# Mutating a nanobody against a Pseudonocardiales monooxygenase

The target was an antibiotic biosynthesis monooxygenase from Pseudonocardiales.

Target sequence: MAIVVRAELRIAPGTREEFLKAATALTDAAAKEAGTLRYDWYTSDDPTEFVVIEEYADPDAALAHNQNCAVLLRRIGKVAEITSADLHGYLGPTLEAWVAERSFAHAYSPLG

Starting nanobody, numbered sequentially along its chain: EVQLVESGGGLVQAGGSLRLSCVASGIDIGDTAMAWYRQPPGNERDWVATIFGDKTEYADSVKGRFTVSRDNAKNTLYLQMNSLEPEDTATYYCWDFLFNIWGQGTLVTVSS

The two are predicted to dock like this:
């Protein structure tokens, strides 16, 4: 069952270039991951606000991305804060625990 | 509890220099982006400079004149301000990305 994630991020002022380097590296790494189907970044009129839309073949694929990109994710976390994360699908116990531990994260089950 | 305390403001003639300090407690400034902002009289707060990891970024209006740095052993953020202009007159604020905490500010007045 596919997992779809929409996350909103806010970055520290003046760090846009560093953030975009890390976001590009994440996109390049995601493109090589067999289970990562989508990894798209979006911006807004506020230069510190970003959205990423991710799609994974199943919960294991989402976890594999986090493991494969752990160093890049730690680097981006120094200049970026996730302000909202909506996860859609049958997440499984590990992703459900991840959501439960984070006030900005919410889980949505498939309709019917 | 996180606290940021700015100091070093004062009256200085145009062309002069000042060094601002921001002493942090409750947070390790080496683990987050730190920034300086300033609020000119009657105006909104403007971004001045950010330090993150080994990198720094500056607003165009202060490039080449201001230098942000930090001393992790003293948990202190600095702003060295050279070639000061009357337009630099403002209350200067220290800010941390991780907790989004502001200091109380220190007033810098640049006389012509």
């Amino acid at each position: 069952m596919a997992i779809v994630v929409r996350a909103e991020l806010r970055i520290a002022p003046g760090t846009r270039e560093e953030f975009l380097k890390a976001a590009t590296a994440l996109t390049d790494a995601a493109a090589k991951e067999a289970g990562t189907l989508r990894y798209d970044w979006y911006t807004s009129d506020d230069p510190t606000e970003f959205v990423v839309i991710e799609e994974y073949a199943d919960p294991d694929a989402a976890l594999a991305h986090n493991q494969n990109c752990a160093v890049l994710l730690r680097r981006i976390g120094k200049v970026a804060e996730i302000t909202s994360a909506d996860l859609h699908g049958y997440l499984g116990p590990t992703l459900e625990a991840w959501v439960a531990e984070r006030s900005f994260a919410h889980a949505y089950s498939p309709l019917g | 509890e996180v606290q940021l305390v700015e100091s070093g403001g004062g009256l200085v003639q145009a062309g002069g220099s000042l060094r601002l300090s921001c002493v942090a407690s409750g947070i390790d400034i080496g683990d987050t982006a730190m920034a300086w902002y300033r609020q000119p009289p009657g105006n909104e707060r403007d971004w001045v400079a950010t330090i993150f990891g080994d990198k720094t970024e500056y607003a165009d209006s202060v490039k080449g004149r201001f230098t942000v740095s930090r001393d992790n052993a003293k948990n202190t953020l600095y702003l060295q301000m050279n070639s000061l202009e009357p337009e630099d007159t403002a209350t200067y604020y220290c800010w941390d990305f991780l907790f989004n905490i502001w200091g109380q500010g220190t007033l810098v007045t640049v006389s012509s």

All structures and changes in binding described here were predicted by computation, and none was observed experimentally.

## Trial 1: T50G/F97H

T50G/F97H was a predicted regression from the starting design. In the binder's CDR2, T50 had hydrogen-bonded to the backbone of target P13, while F97 in CDR3 had lain against target R10, I11, A12, V79, A80 and E81.

The variant could not be placed reliably on the target. Glycine removed a hydroxyl and histidine made a hydrophobic contact more polar, so either could have been responsible. The starting design remained the current lead.

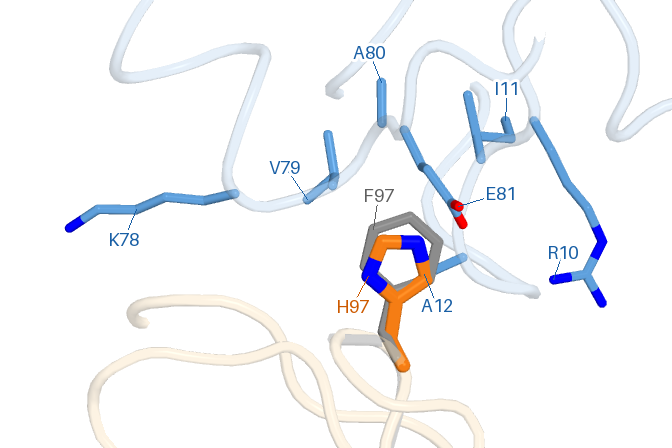
F97H overlaid on the earlier pose, with the old side chain gray, the new one orange and target residues, including R10, V79 and E81, blue. In every panel, a dashed line is a polar contact in that particular model; a bond that most other predictions lack is treated as absent in the text.

## Trial 2: T50S/F52V

T50S/F52V was expected to leave the binder less able to bind the target. Binder F52, in CDR2, had rested on target T15, E18 and V79, and no dependable binding arrangement emerged for the variant. Serine kept a hydroxyl at position 50, which suggested that the lost ring mattered, but the pair did not separate the two effects. Both mutations were dropped.

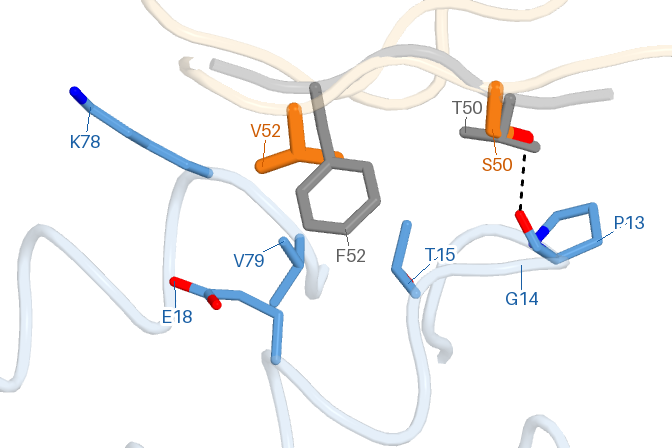
F52V and T50S beside target P13, T15, E18 and V79.

## Trial 3: G53D

Set side by side, G53D and the current lead were predicted to bind about equally. Binder G53, in CDR2, had made no lasting contact. The aspartate reached target K78 but formed no salt bridge despite their opposite charges, and touching the lysine was apparently not enough. The mutation was not kept.

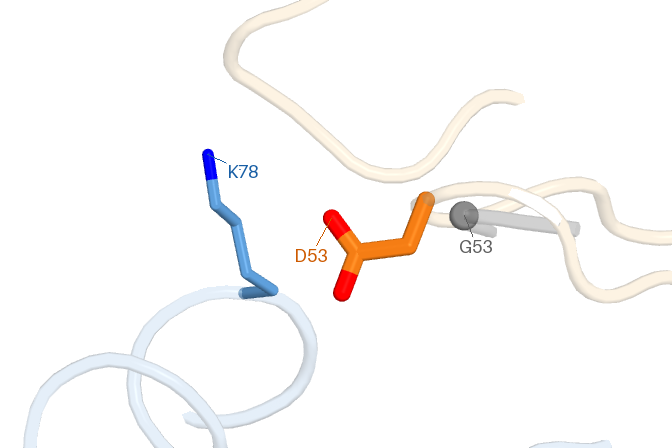
G53D beside target K78.

## Trial 4: F52W

F52W was a predicted gain for binding. Tryptophan preserved the binder's packing against target T15, E18 and V79 and added a hydrogen bond to E18. Its indole offers both a broader surface than phenylalanine and an NH donor, which plausibly suited this partly polar patch. The variant became the current lead.

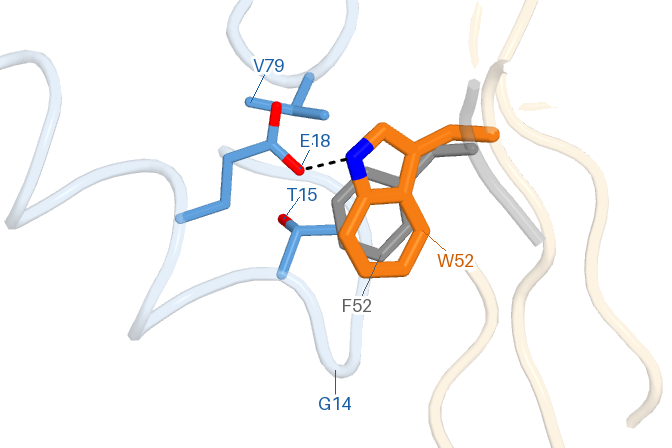
F52W with target G14, T15, E18 and V79.

## Trial 5: G53D/L98K

G53D/L98K was compared with the current lead, and its computed binding was judged better. This time binder D53 formed a salt bridge with target K78 as well as lying against it. In CDR3, L98 had made no stable contact, and its replacement lysine only grazed target R10 and E81.

The salt bridge was an attractive explanation, but G53D alone had been neutral before W52 arrived, so neither mutation could take sole credit. Both were carried forward.

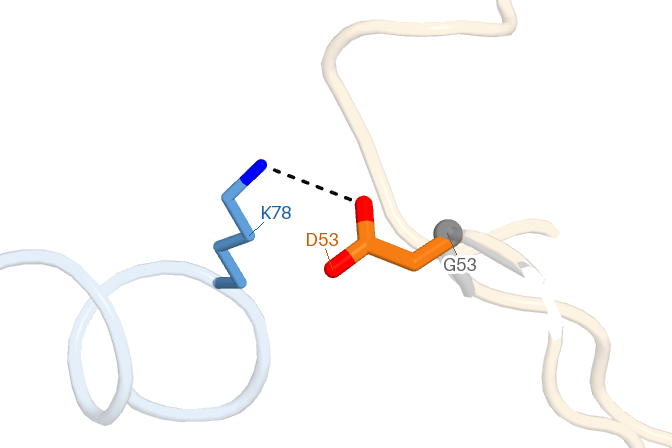
G53D shown with target K78.

## Trial 6: W52F

According to the prediction, W52F made the binder worse at holding the target. Both rings contacted target T15, E18 and V79. With phenylalanine, however, binder F97 lost a backbone hydrogen bond to target R10, and binder K55 sat near the like-charged target K21.

The current lead no longer showed the hydrogen bond from W52 to target E18, so tryptophan's advantage may have lain more in how its larger ring seated the binder. W52 stayed.

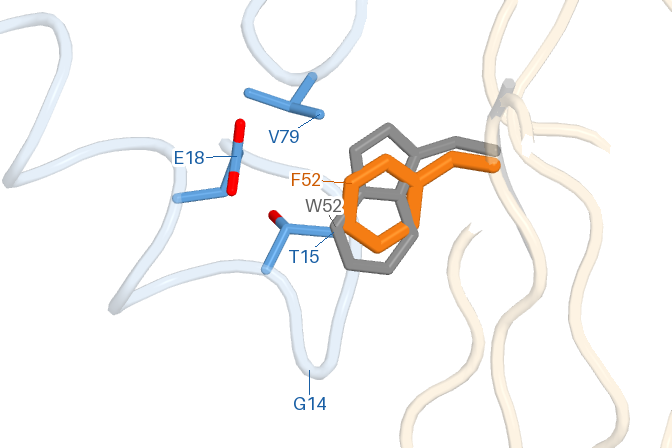
W52F among target G14, T15, E18 and V79.

## Trial 7: W52Q/K55R/E57G

W52Q/K55R/E57G marked a large regression in modelled binding. Besides replacing the tryptophan, it altered two other CDR2 contacts: K55 had formed a salt bridge with target E18, and E57 had touched target G14 while lying near the like-charged E17.

No convincing complex was found. Any relief of charge repulsion was presumably outweighed, perhaps by the loss of the ring, and the variant was discarded.

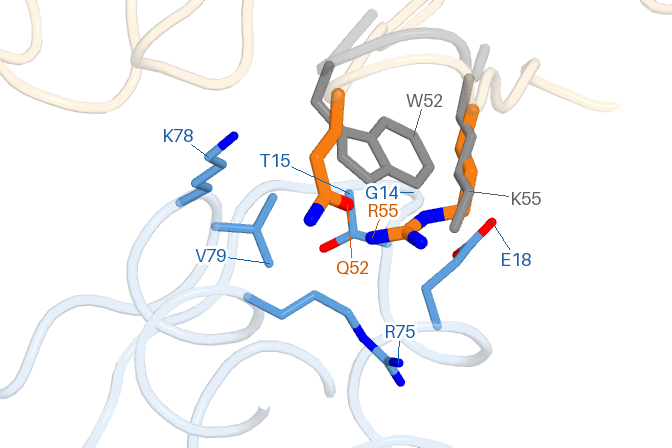
W52Q and K55R with target residues including T15, E18 and V79.

## Trial 8: D53L

D53L was predicted to leave the binder less able to bind. Leucine still lay against target K78 but could not form the aspartate's salt bridge. As a single mutation, it gave good grounds to infer that charge pairing mattered here more than contact alone. The current lead kept D53.

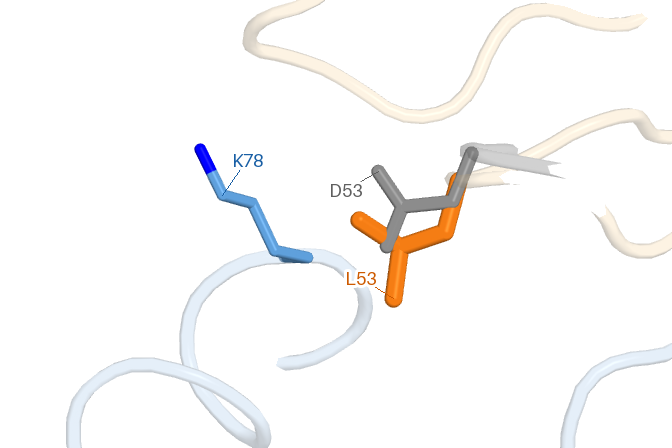
D53L next to target K78.

## Trial 9: W52M/K55R/F97V

Against the current lead, W52M/K55R/F97V was computed to bind far more weakly. Binder M52 retained target T15 and E18 but lost V79. V97 kept target A12, V79 and A80 while giving up I11, E81 and R10, including the backbone hydrogen bond.

There were gains: binder R55 formed salt bridges with target E17 and E18, binder A33 made a backbone hydrogen bond with target K78, and binder W95 reached target A12. These apparently could not offset the thinner packing, and the variant was set aside.

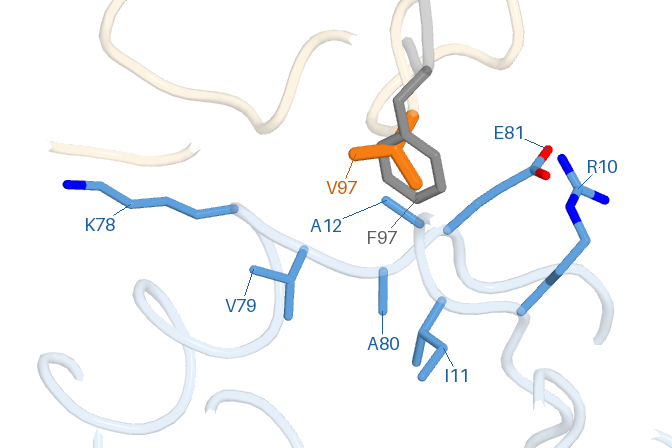
F97V with target R10 to A12 and K78 to E81.

## Trial 10: A35Y/F97E

A35Y/F97E was a large predicted loss for binding. Binder A35, in CDR1, had only brushed target P13, and tyrosine may have been too bulky for that space. Glutamate at 97 put a negative charge where phenylalanine had met target V79, A80 and the acidic E81. Without a trustworthy structure, both explanations remained conjecture, and neither mutation was retained.

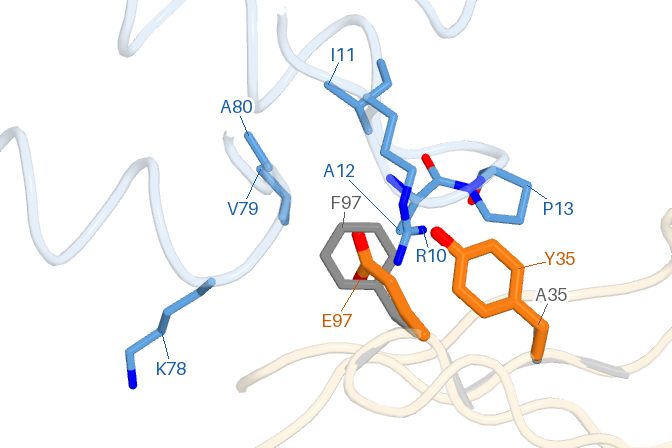
F97E and A35Y overlaid on the earlier pose, near target R10, P13 and V79.

## Trial 11: T50L/W95M

When T50L/W95M was weighed against the current lead, its predicted binding was far worse. Both binder positions had engaged target P13, T50 through a hydrogen bond to its backbone and W95, in CDR3, through packing. Leucine cannot make that side-chain bond, and methionine lacks the flat aromatic face that often suits proline. The variant found no clear binding position and was dropped.

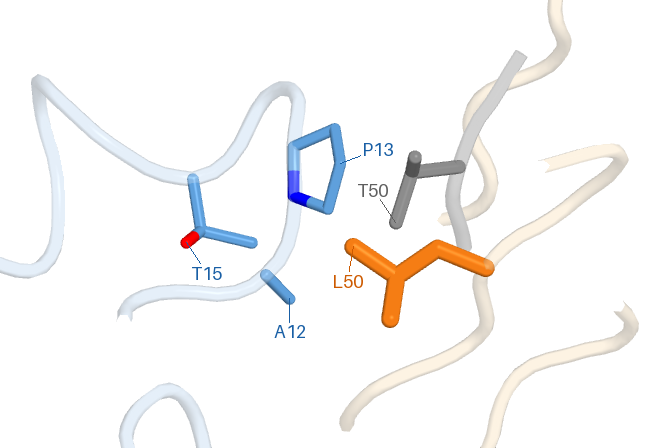
T50L beside target A12, P13 and T15.

## Trial 12: F97L

By the prediction, F97L made the binder better at holding the target. Leucine touched the same target residues as phenylalanine and kept the backbone hydrogen bond to R10. Elsewhere, binder A35, W95 and N100 gained packing against target P13, A12 and R10, respectively. Binder E57 was no longer close to the like-charged target E17, although binder K55 lost its packing against target E18.

The smaller hydrophobic side chain may have let its neighbours settle closer. F97L joined the current lead.

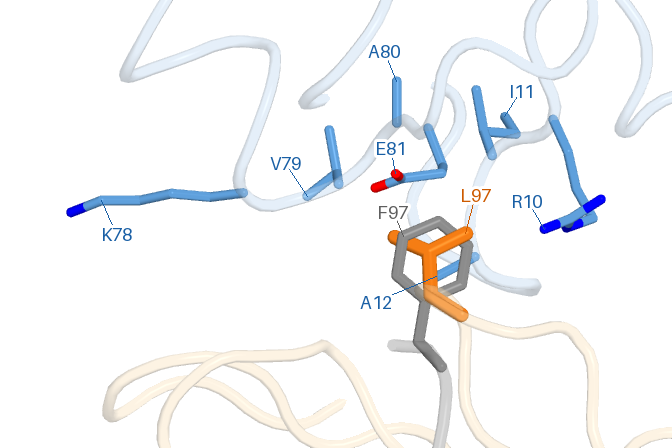
F97L amid target R10 to A12 and K78 to E81.

## Trial 13: E57D/L97T/N100F

E57D/L97T/N100F was a steep predicted step back from the current lead. It shortened the binder side chain touching target G14, placed a small polar residue at 97, and swapped the asparagine against target R10 for a bulky ring. The complex could not be modelled with confidence. Poorer hydrophobic packing at 97 was one possible cause, and none of the mutations was kept.

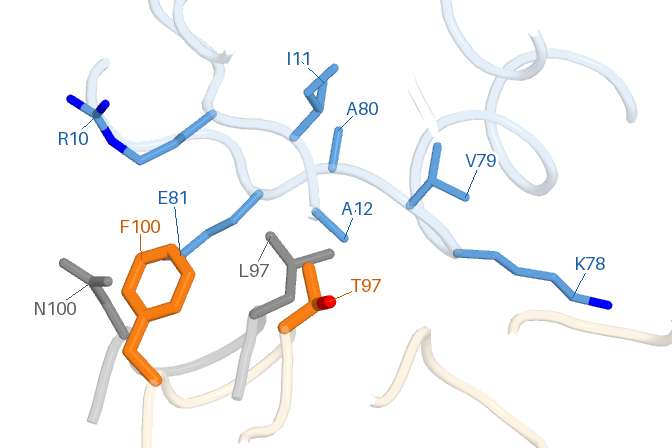
L97T and N100F with target residues including R10, V79 and E81.

## Trial 14: A35R/L97G

A35R/L97G was expected to leave the binder much less able to bind. Arginine put a long, charged side chain where alanine had fitted against target P13, while glycine removed the side chain spanning target R10 to A12 and V79 to E81. Crowding at one site and a cavity at the other were plausible, though no reliable structure showed either. The current lead stood.

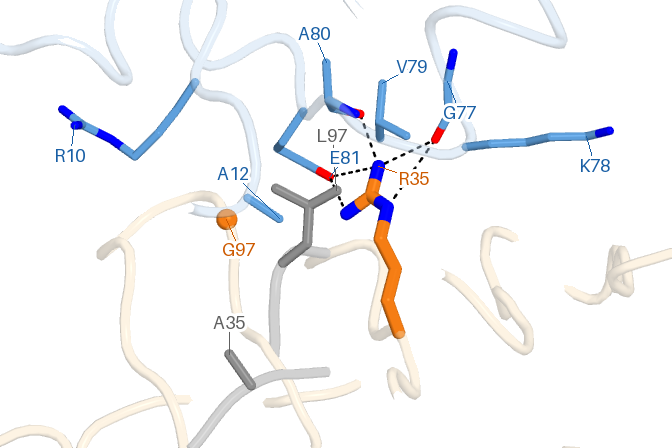
L97G and A35R near target R10, A12, V79 and E81.

## Trial 15: W95V

Next to the current lead, W95V was predicted to bind far more weakly. Binder W95 had covered target A12 and P13, and with valine the binder had no well-defined place on the target. This mutation isolated the tryptophan's importance, suggesting that a short branched side chain could not replace its broad surface. W95 was retained.

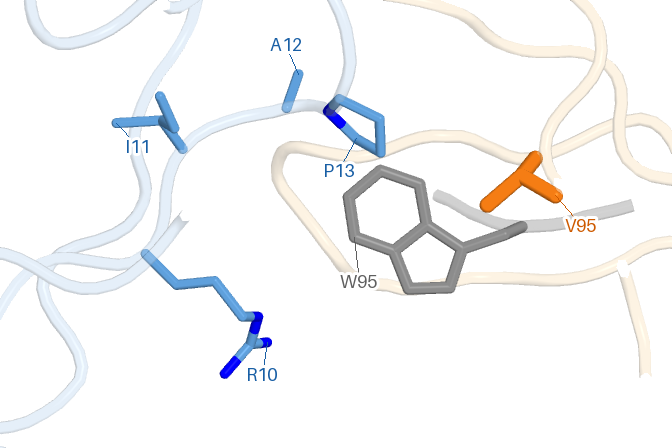
W95V with target R10, I11, A12 and P13.

## Trial 16: W52Y/L97W

W52Y/L97W was a heavy loss for computed binding. It shrank the binder's ring against target T15, E18 and V79 and put a much larger one beside target R10 and A80. No credible complex resulted, and the pair was rejected. Both new residues were aromatic, so size and shape probably mattered at one or both sites.

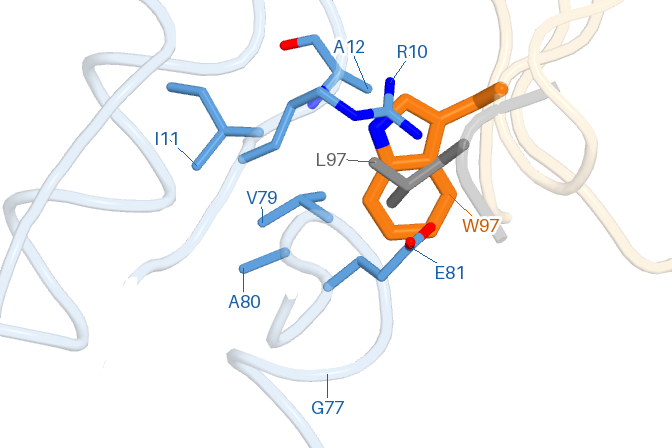
L97W among target residues including R10, A12, V79 and E81.

## Trial 17: D28T/G30D/T32Q

D28T/G30D/T32Q was assessed against the current lead, and its modelled binding came out better. None of these CDR1 positions had made a persistent contact, and T28 and D30 still made none. Q32, however, hydrogen-bonded to target E81 and the backbone of G77, and leaned on K78. The unchanged binder D31 gained packing and a salt bridge with target K78, while binder K55 lost its bridge to target E18.

Glutamine's longer reach probably helped, though the other mutations may have repositioned the loop. All three were carried forward.

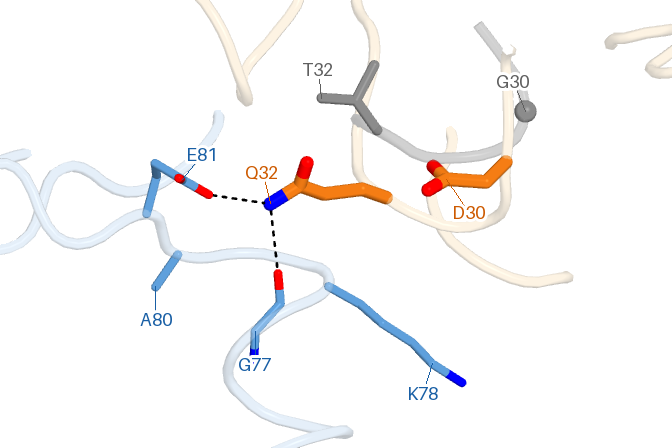
T32Q and G30D with target G77, K78, A80 and E81.

## Trial 18: D53L/L97Y

The prediction was that D53L/L97Y made the binder much worse at holding the target. L53 lost the salt bridge to target K78 and only skimmed the surface. Y97 gave up target R10 and hydrogen-bonded to the backbone of target G77 instead.

Binder Q32 lost its hydrogen bonds to target G77 and E81, perhaps displaced by the tyrosine, and binder A35 lost its packing against target P13. Binder K55 regained its bridge to target E18 but approached the like-charged R75. The variant was discarded.

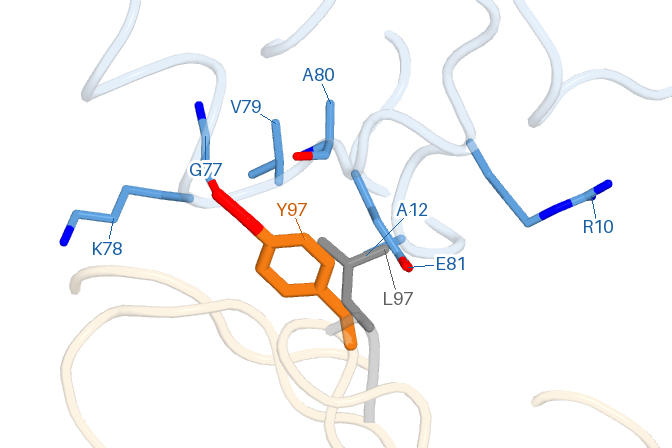
L97Y with target R10, A12 and G77 to E81.

## Trial 19: A33I/A35P/T50P

A33I/A35P/T50P was a large predicted regression from the current lead. Binder A33 had shared a backbone-to-backbone hydrogen bond with target K78, while A35 and T50 had held target P13. Isoleucine may have crowded that close approach, and the prolines may have distorted the binder's strands. The variant's placement was too uncertain to tell, and it was not kept.

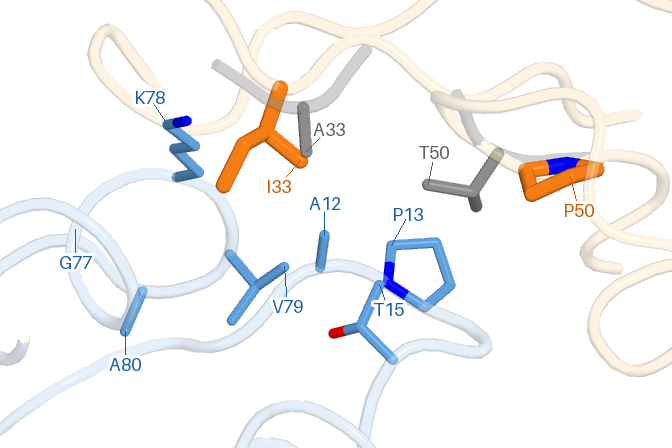
A33I and T50P overlaid on the earlier pose, near target P13, T15 and K78.

## The final design

The best design came from trial 17 and carried D28T/G30D/T32Q/F52W/G53D/F97L/L98K. Its predicted binding was far better than that of the starting design, and its interface was modelled with confidence.

Final sequence: EVQLVESGGGLVQAGGSLRLSCVASGITIDDQAMAWYRQPPGNERDWVATIWDDKTEYADSVKGRFTVSRDNAKNTLYLQMNSLEPEDTATYYCWDLKFNIWGQGTLVTVSS

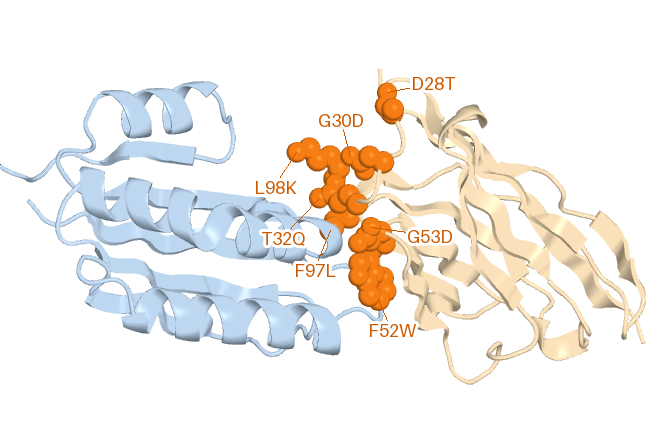
The whole final complex, with the target pale blue, the binder pale orange and side chains that differ from the start as orange spheres.

## What this target wants from a binder

The predictions favored a snug enclosure for target P13, built from binder A35, framework Y37 and W47, and W95, with T50 bonding to the proline's backbone. Within this group, only W95 was tested alone. Nearby, side-chain size was best matched to each site: tryptophan beat phenylalanine at binder position 52, against target T15, E18 and V79, whereas leucine beat it at 97, against target R10 and V79 to E81.

Around that core, the predictions favored complementary polar groups. Binder D31 and D53 paired with target K78, binder K98 paired with target E81 in the final complex, and binder Q32 hydrogen-bonded to target G77 and E81. Of these, D53 had the most direct support.

The clearest changes to avoid were shrinking binder W52 or W95 and removing the charge at 53. Variants with bulky residues at 35, prolines at 35 and 50, or polar, smaller or oversized residues at 97 also fared poorly in the predictions, although those mutations always came in combination.